The binder covers a mostly helical face of the ParE toxin from a Chitinophaga type II toxin-antitoxin system (parDE). Along this face, acidic side chains lie beside aliphatic and aromatic ones, and the site extends onto neighbouring strands. The binder is a 94-residue minibinder.

Target sequence: MSYTIAYQKVAIEEYELAIDWYAERSEQAAENLVIAIKEKLDLLRTEPDRYRKTYRQFREVALKKYPYSIVYFINEADKMVIITSIYHHKRSPLNKYKKK

Starting binder sequence: SLEEEAEKLAKRLLLRVGILLVGLSKEEAEEFVEEFKKAVFEYYGDEEKLAEVLGKIGPKFFKDVVQFPKPISPEEFVEEAKKMFKRLIKRALQ

Modelled complex:
């Protein structure tokens, strides 16, 4: 049994910005970031409730070796995991839990 | 050379679509990369046609991962993927 992954537009933009930043500095670091993100996303497809809620319905999983977390919630009716942010830990939390 | 530029573009695009490739087997991922690189080499220099071709290739592998508010038809998914690739190609060439 697996869940479909859906991305809010802002999460896609945040991913692209993170990749851009690392690719300009180290192609290998950018490749490793993709691997780290995909590893967590694959886990969320089968175990989306593995990580506890951090605020209302939102859940977070931190990446190893990168200052980012994947912020998401579960739509159980449609069997979807909604990725709302690829969140950099040093950014202001004011916009962290916005749905778009 | 044209080959070197096309390979750079393919690499840059592949990194940016990486989160859309979850749930693929090793064989499916290799198939995607092969089809993707082929399209970039064949249509390099024609951004509109390249985006159109990639927009058709992607959804075969992206497994319903690009939209949030509601399900979309396969045709709408291809169109959204084309729009995404137009944006990514433009950014990658500048």
């Amino acid at each position: 049994m697996s869940y479909t992954i859906a991305y809010q537009k802002v999460a896609i933009e945040e991913y692209e910005l993170a990749i851009d930043w690392y690719a300009e500095r180290s192609e290998q670091a950018a490749e490793n970031l993709v691997i780290a993100i995909k590893e967590k996303l694959d886990l969320l497809r089968t175990e989306p409730d593995r990580y506890r809620k951090t605020y209302r319905q939102f859940r977070e999983v931190a990446l190893k070796k990168y200052p980012y977390s994947i912020v998401y919630f579960i739509n159980e009716a449609d069997k979807m995991v909604i990725i709302t942010s690829i969140y950099h830990h040093k950014r202001s939390p004011l916009n962290k839990y916005k749905k778009k | 050379s044209l080959e070197e530029e096309a390979e750079k573009l393919a690499k840059r695009l592949l990194l940016r679509v990486g989160i859309l490739l979850v749930g693929l087997s090793k064989e499916e991922a290799e198939e995607f990369v092969e089809e993707f690189k082929k399209a970039v080499f064949e249509y390099y220099g024609d951004e509109e046609k390249l985006a159109e071709v990639l927009g058709k290739i992607g959804p075969k592998f992206f497994k319903d991962v690009v939209q949030f508010p509601k399900p979309i038809s396969p045709e709408e998914f291809v169109e959204e993927a084309k729009k995404m690739f137009k944006r990514l190609i433009k950014r990658a060439l500048q």

All structures and binding effects described here are computed, and none has been measured. Each variant makes a substitution in the parent, meaning the best binder so far, and is compared with it.

## Position 1: asparagine

What does S1N do at the binder's N-terminus?

Prediction: The effect is neutral. Neither serine nor asparagine keeps a contact with the target, which probably explains the tolerance.

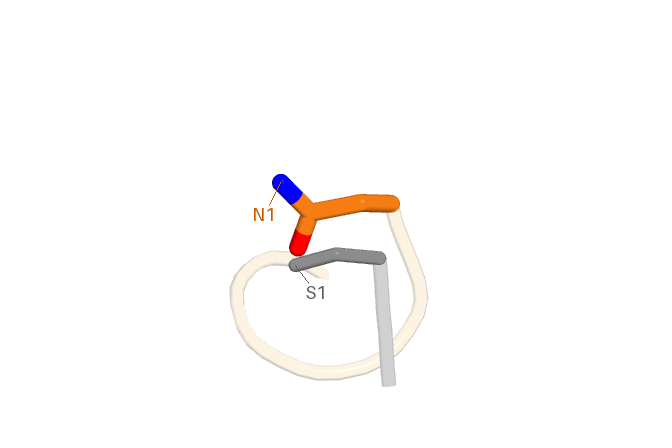
S1N, with the old side chain in gray and the new in orange; target residues, blue in the close-ups, are too distant to appear here. Here and below, any dashes link polar atoms that lie close in one sampled model; the discussion ignores those that don't recur across predictions.

## Position 88: valine

How does L88V, in the binder's fourth helix, affect binding?

Prediction: The variant is expected to be a weaker binder. Leu88 rests against target Glu16, whereas valine hardly reaches it. Glutamate has a hydrocarbon stem available for packing, and the longer leucine may cover it better.

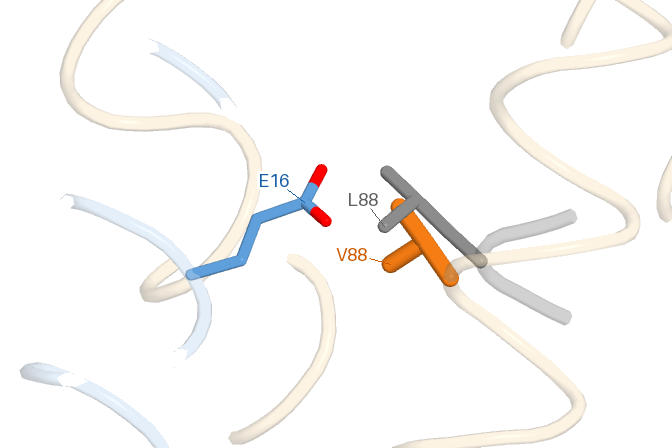
L88V beside target Glu16.

## Position 15: isoleucine

What follows when L15I moves a side-chain branch in the first helix?

Prediction: Computed affinity falls. The backbone hydrogen bond to target Tyr15 survives, as does packing with target Ala30 and Glu31, but contact with target Ile19 disappears. New polar contacts from binder Arg12 and Arg16 apparently do not compensate. Since leucine and isoleucine are isomers, shape is the likely cause.

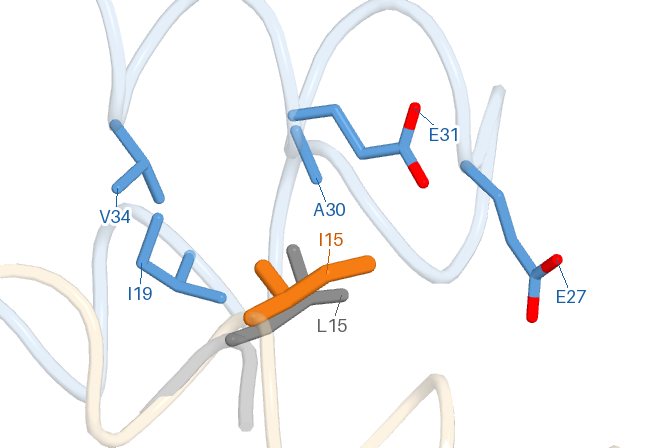
L15I among target Ile19, Ala30 and Glu31.

## Position 68: glutamate

F68E puts a charge in a binder loop facing the target's strands. What happens?

Prediction: The substitution is predicted to be neutral. Phe68 lies against target Gln8 and Ile82. Glutamate keeps the Ile82 contact, loses Gln8 and forms a backbone-to-backbone hydrogen bond with target Tyr7, perhaps an even trade.

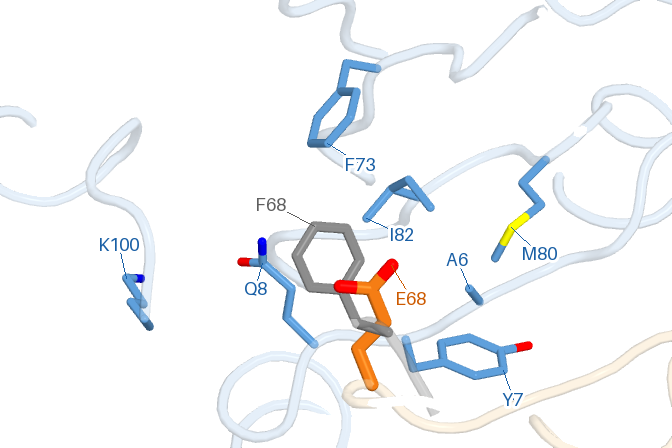
F68E with target Tyr7, Gln8 and Ile82.

## Position 91: glutamine

What is the effect of R91Q, which removes a charge from the fourth helix?

Prediction: Modelled affinity stays about level. Arg91 forms salt bridges with target Glu16 and Asp20, while glutamine only grazes Glu16. These bridges may add little, perhaps because binder Arg87 and Arg16 already pair with the same acids.

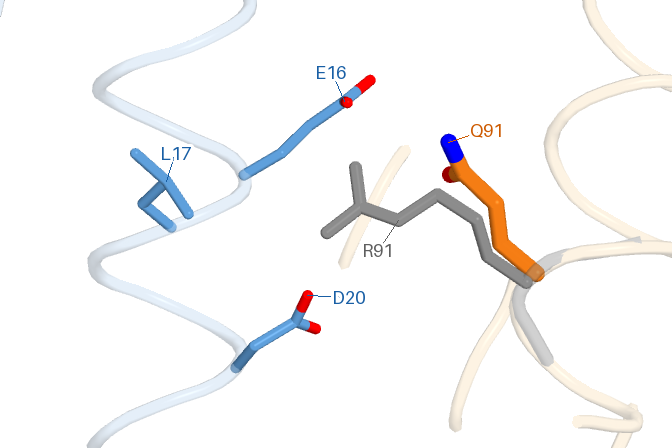
R91Q near target Glu16 and Asp20.

## Position 68: valine

How does F68V fare, with a small branched side chain replacing the ring?

Prediction: Its effect is neutral. Like glutamate, valine gives up target Gln8, retains target Ile82 and bonds through its backbone to target Tyr7. The ring appears dispensable.

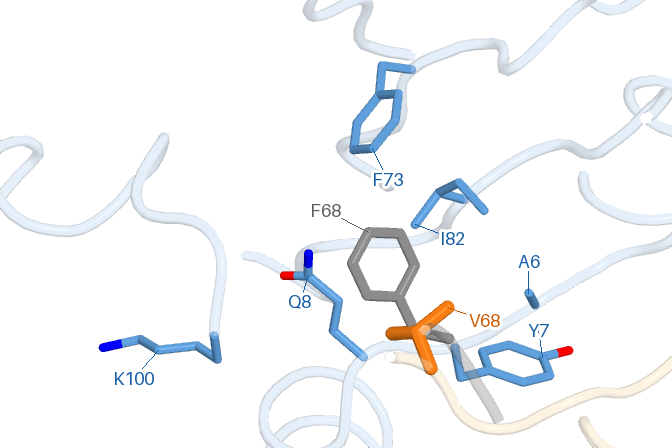
F68V alongside target Tyr7, Gln8 and Ile82.

## Position 21: glutamate

What does L21E do in the loop after the first helix?

Prediction: The variant is expected to be a much weaker binder. Leu21 only brushes target Lys38, yet with glutamate the binder cannot be placed reliably on the target. So slight an original contact does not explain the loss.

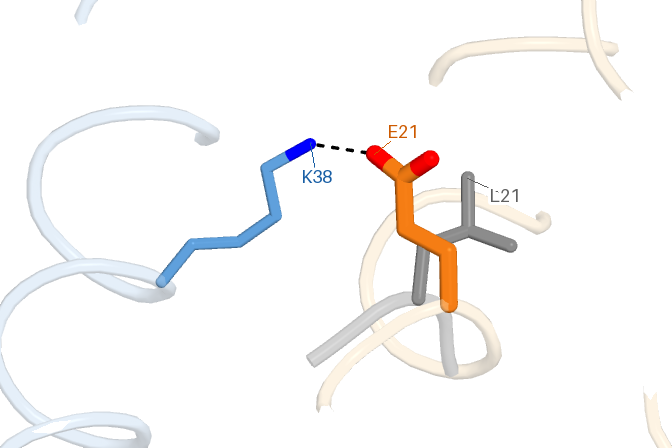
L21E near target Lys38.

## Position 68: serine

Does F68S, which introduces a small polar side chain, alter binding?

Prediction: Computed affinity is essentially unchanged. Serine exchanges the ring's packing for glancing contacts with target Ala6, Tyr7 and Met80. Binder Pro69 now meets target Ile82 and may make up the difference.

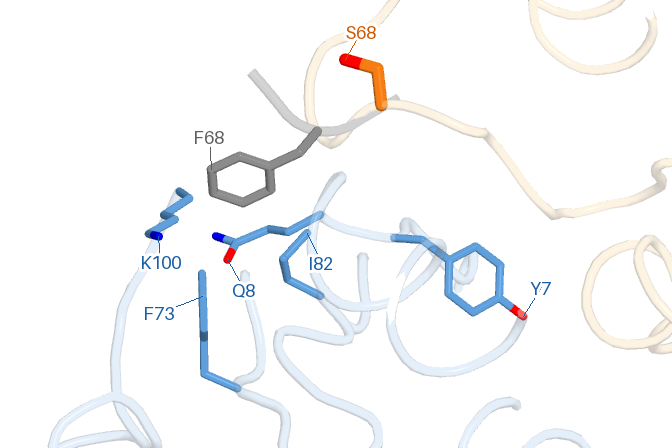
F68S with target Tyr7, Gln8 and Ile82.

## Position 20: serine

What happens with L20S, at the end of the first helix?

Prediction: The substitution is predicted to be strongly deleterious. Leu20 sits against target Tyr7, but serine has no lasting partner. Binder Lys11, Phe68 and Leu88 also lose contacts, suggesting that this hydrophobic side chain helps seat the wider interface.

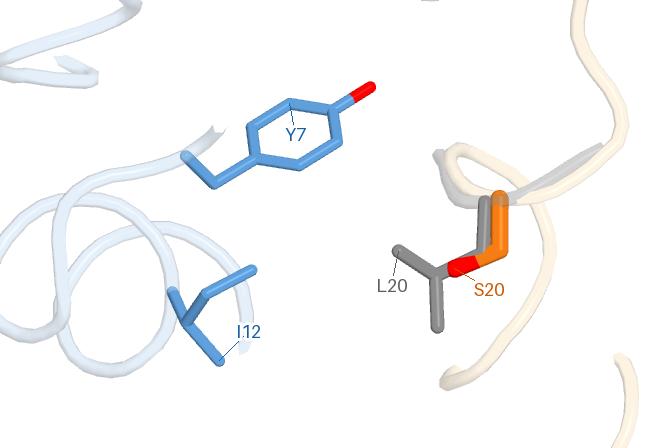
L20S beside target Tyr7 and Ile12.

## Position 21: glutamine

How does the binder respond to L21Q, which is polar but uncharged?

Prediction: Modelled affinity falls sharply. Glutamine loses the faint contact with target Lys38, and the binder shifts. Despite some new contacts, binder Val22 leaves target Leu41 and binder Arg16 leaves target Ile19. Charge alone cannot explain both substitutions at this position, so Leu21 may support the binder's own local structure.

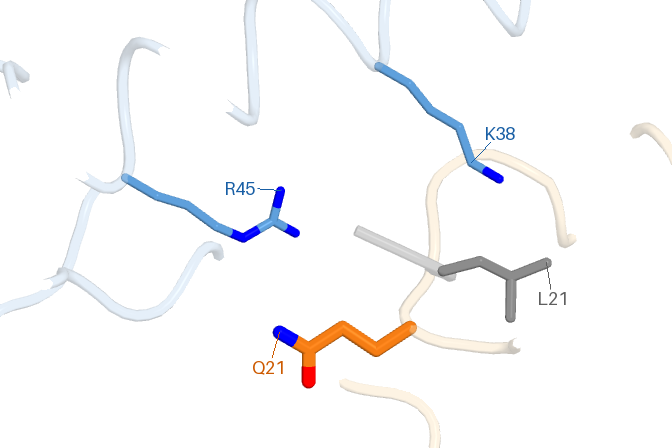
L21Q near target Lys38 and Arg45.

## Position 11: asparagine

What comes of K11N in the first helix?

Prediction: The effect is neutral. Lys11 packs and forms a salt bridge with target Glu27, and asparagine does neither. Surface salt bridges compete with water, which may be why this one is expendable.

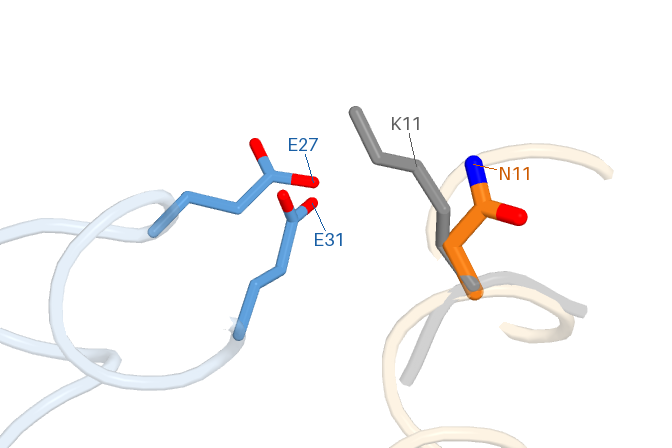
K11N with target Glu27 and Glu31.

## Position 16: lysine

R16K exchanges one positive side chain for another in the first helix. What is the result?

Prediction: The variant is expected to be a stronger binder, and it becomes the parent. Lysine preserves arginine's packing with target Ile19 and salt bridge to target Asp20, and adds packing against target Glu16. Binder Arg12 now pairs with Asp20 too. The slimmer lysine may fit this acidic patch better while leaving room for its neighbour.

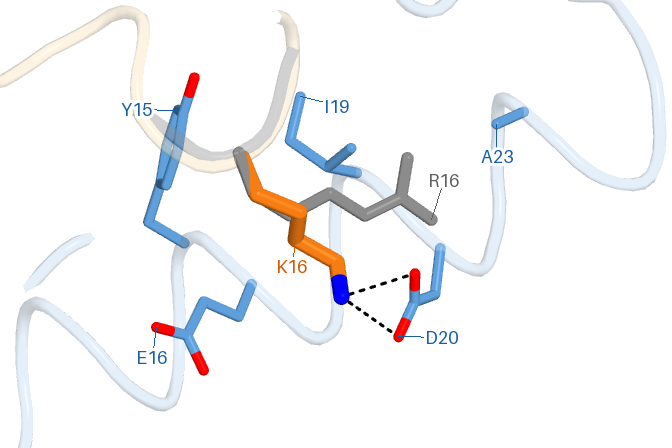
R16K among target Glu16, Ile19 and Asp20.

## Position 91: phenylalanine

What does an aromatic ring do in the fourth helix, through R91F?

Prediction: Computed affinity holds steady. In this parent Arg91 merely skims target Asp20, and phenylalanine does the same. As with glutamine earlier, the position seems peripheral.

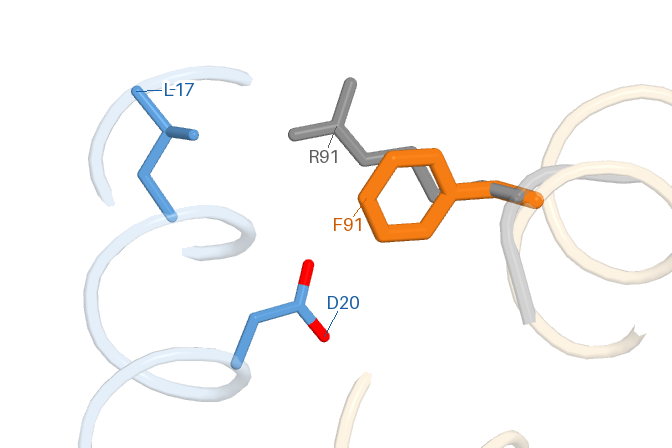
R91F near target Leu17 and Asp20.

## Position 18: glutamate

How does G18E fare, adding a side chain to the first helix?

Prediction: The substitution is predicted to be neutral. Glycine scarcely meets target Tyr15, Val34 and Lys38, whereas glutamate packs against the latter two and forms a salt bridge with Lys38. However, the binder shifts, and its Lys11, Arg12 and Lys16 lose contacts with target acids. The gains and losses may cancel.

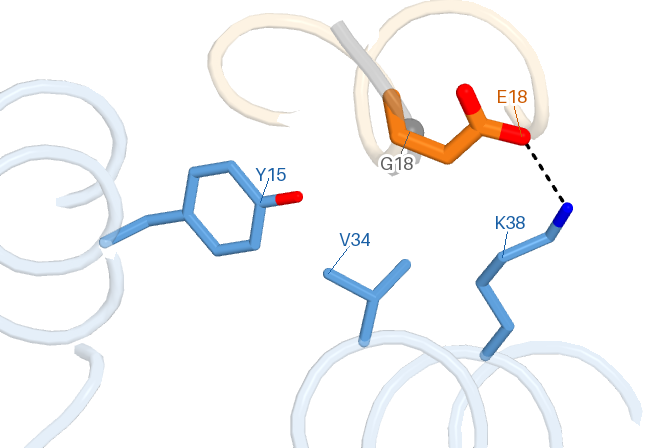
G18E with target Tyr15, Val34 and Lys38.

## Position 11: aspartate

What happens when K11D reverses a charge in the first helix?

Prediction: The predicted effect is negative. The salt bridge to target Glu27 disappears, and aspartate finds no stable partner. The binder moves, making some new contacts but losing the Arg12 salt bridge and Lys16 packing. Because asparagine is tolerated here in the earlier parent, repulsion from target Glu27 is a likelier cause than the missing Lys11 bridge.

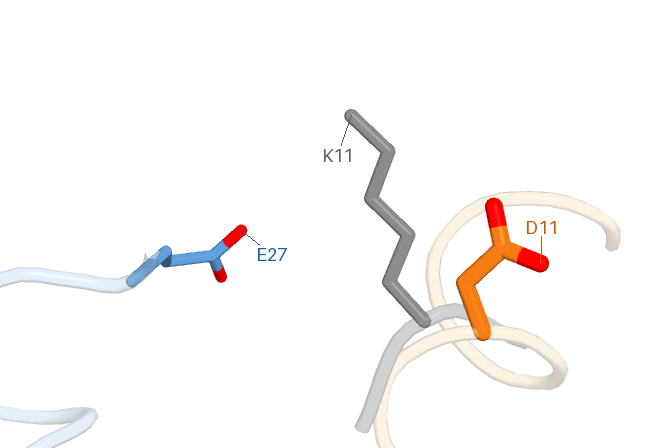
K11D beside target Glu27.

## Position 68: leucine

What does F68L do in the loop facing the target's strands?

Prediction: Modelled affinity rises, and the substitution is carried forward. In the R16K parent, Phe68 engages the target only through a backbone hydrogen bond with Tyr7. Leucine keeps that bond and nestles against target Ala6, Tyr7, Gln8 and Ile82. Binder Gln67 also reaches target Ile12, while binder Lys11 loses its salt bridge. With glutamate, valine and serine all neutral earlier, leucine's combination of reach, shape and hydrophobicity probably matters more than simply removing the ring.

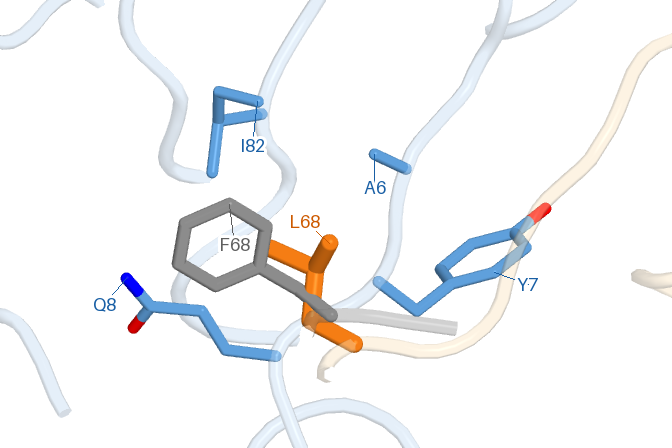
F68L among target Ala6, Tyr7, Gln8 and Ile82.

## The resulting design

The best design combines R16K and F68L and is expected to be a much stronger binder than the starting one.

Final binder sequence: SLEEEAEKLAKRLLLKVGILLVGLSKEEAEEFVEEFKKAVFEYYGDEEKLAEVLGKIGPKFFKDVVQLPKPISPEEFVEEAKKMFKRLIKRALQ

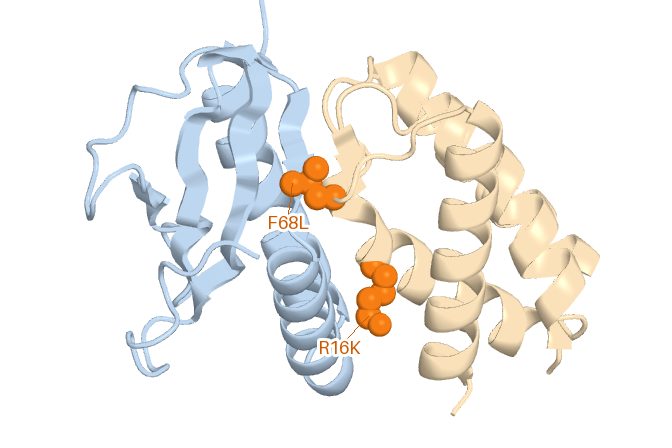
The final complex, with the target in pale blue, the binder in pale orange and the side chains from R16K and F68L as orange spheres.

## What this target wants from a binder

The predictions favor a hydrophobic centre built on the binder's first helix and the following loop. Binder Leu15 fits against target Ile19, Ala30 and Glu31, while binder Ile19, Leu20 and Val22 together cover target Tyr7, Tyr15, Ile37 and Leu41. Alongside, the backbones of binder Asp64, Val66 and Leu68 pair with the target strand at Ile5 and Tyr7, and leucine is the preferred side chain among those tried at 68. The roles of binder positions 19, 22, 64 and 66 rest on modelled contacts alone, since none is varied.

At the acidic patch of target Glu16 and Asp20, the predictions favor lysine at binder position 16, accompanied by Arg12 and Arg87, and leucine over valine at 88. Binder positions 1, 18 and 91 tolerate the substitutions tried. The choices to avoid in the binder are polar replacements for Leu20 or Leu21, beta-branched replacements for Leu15 or Leu88, and a negative charge at position 11, opposite target Glu27.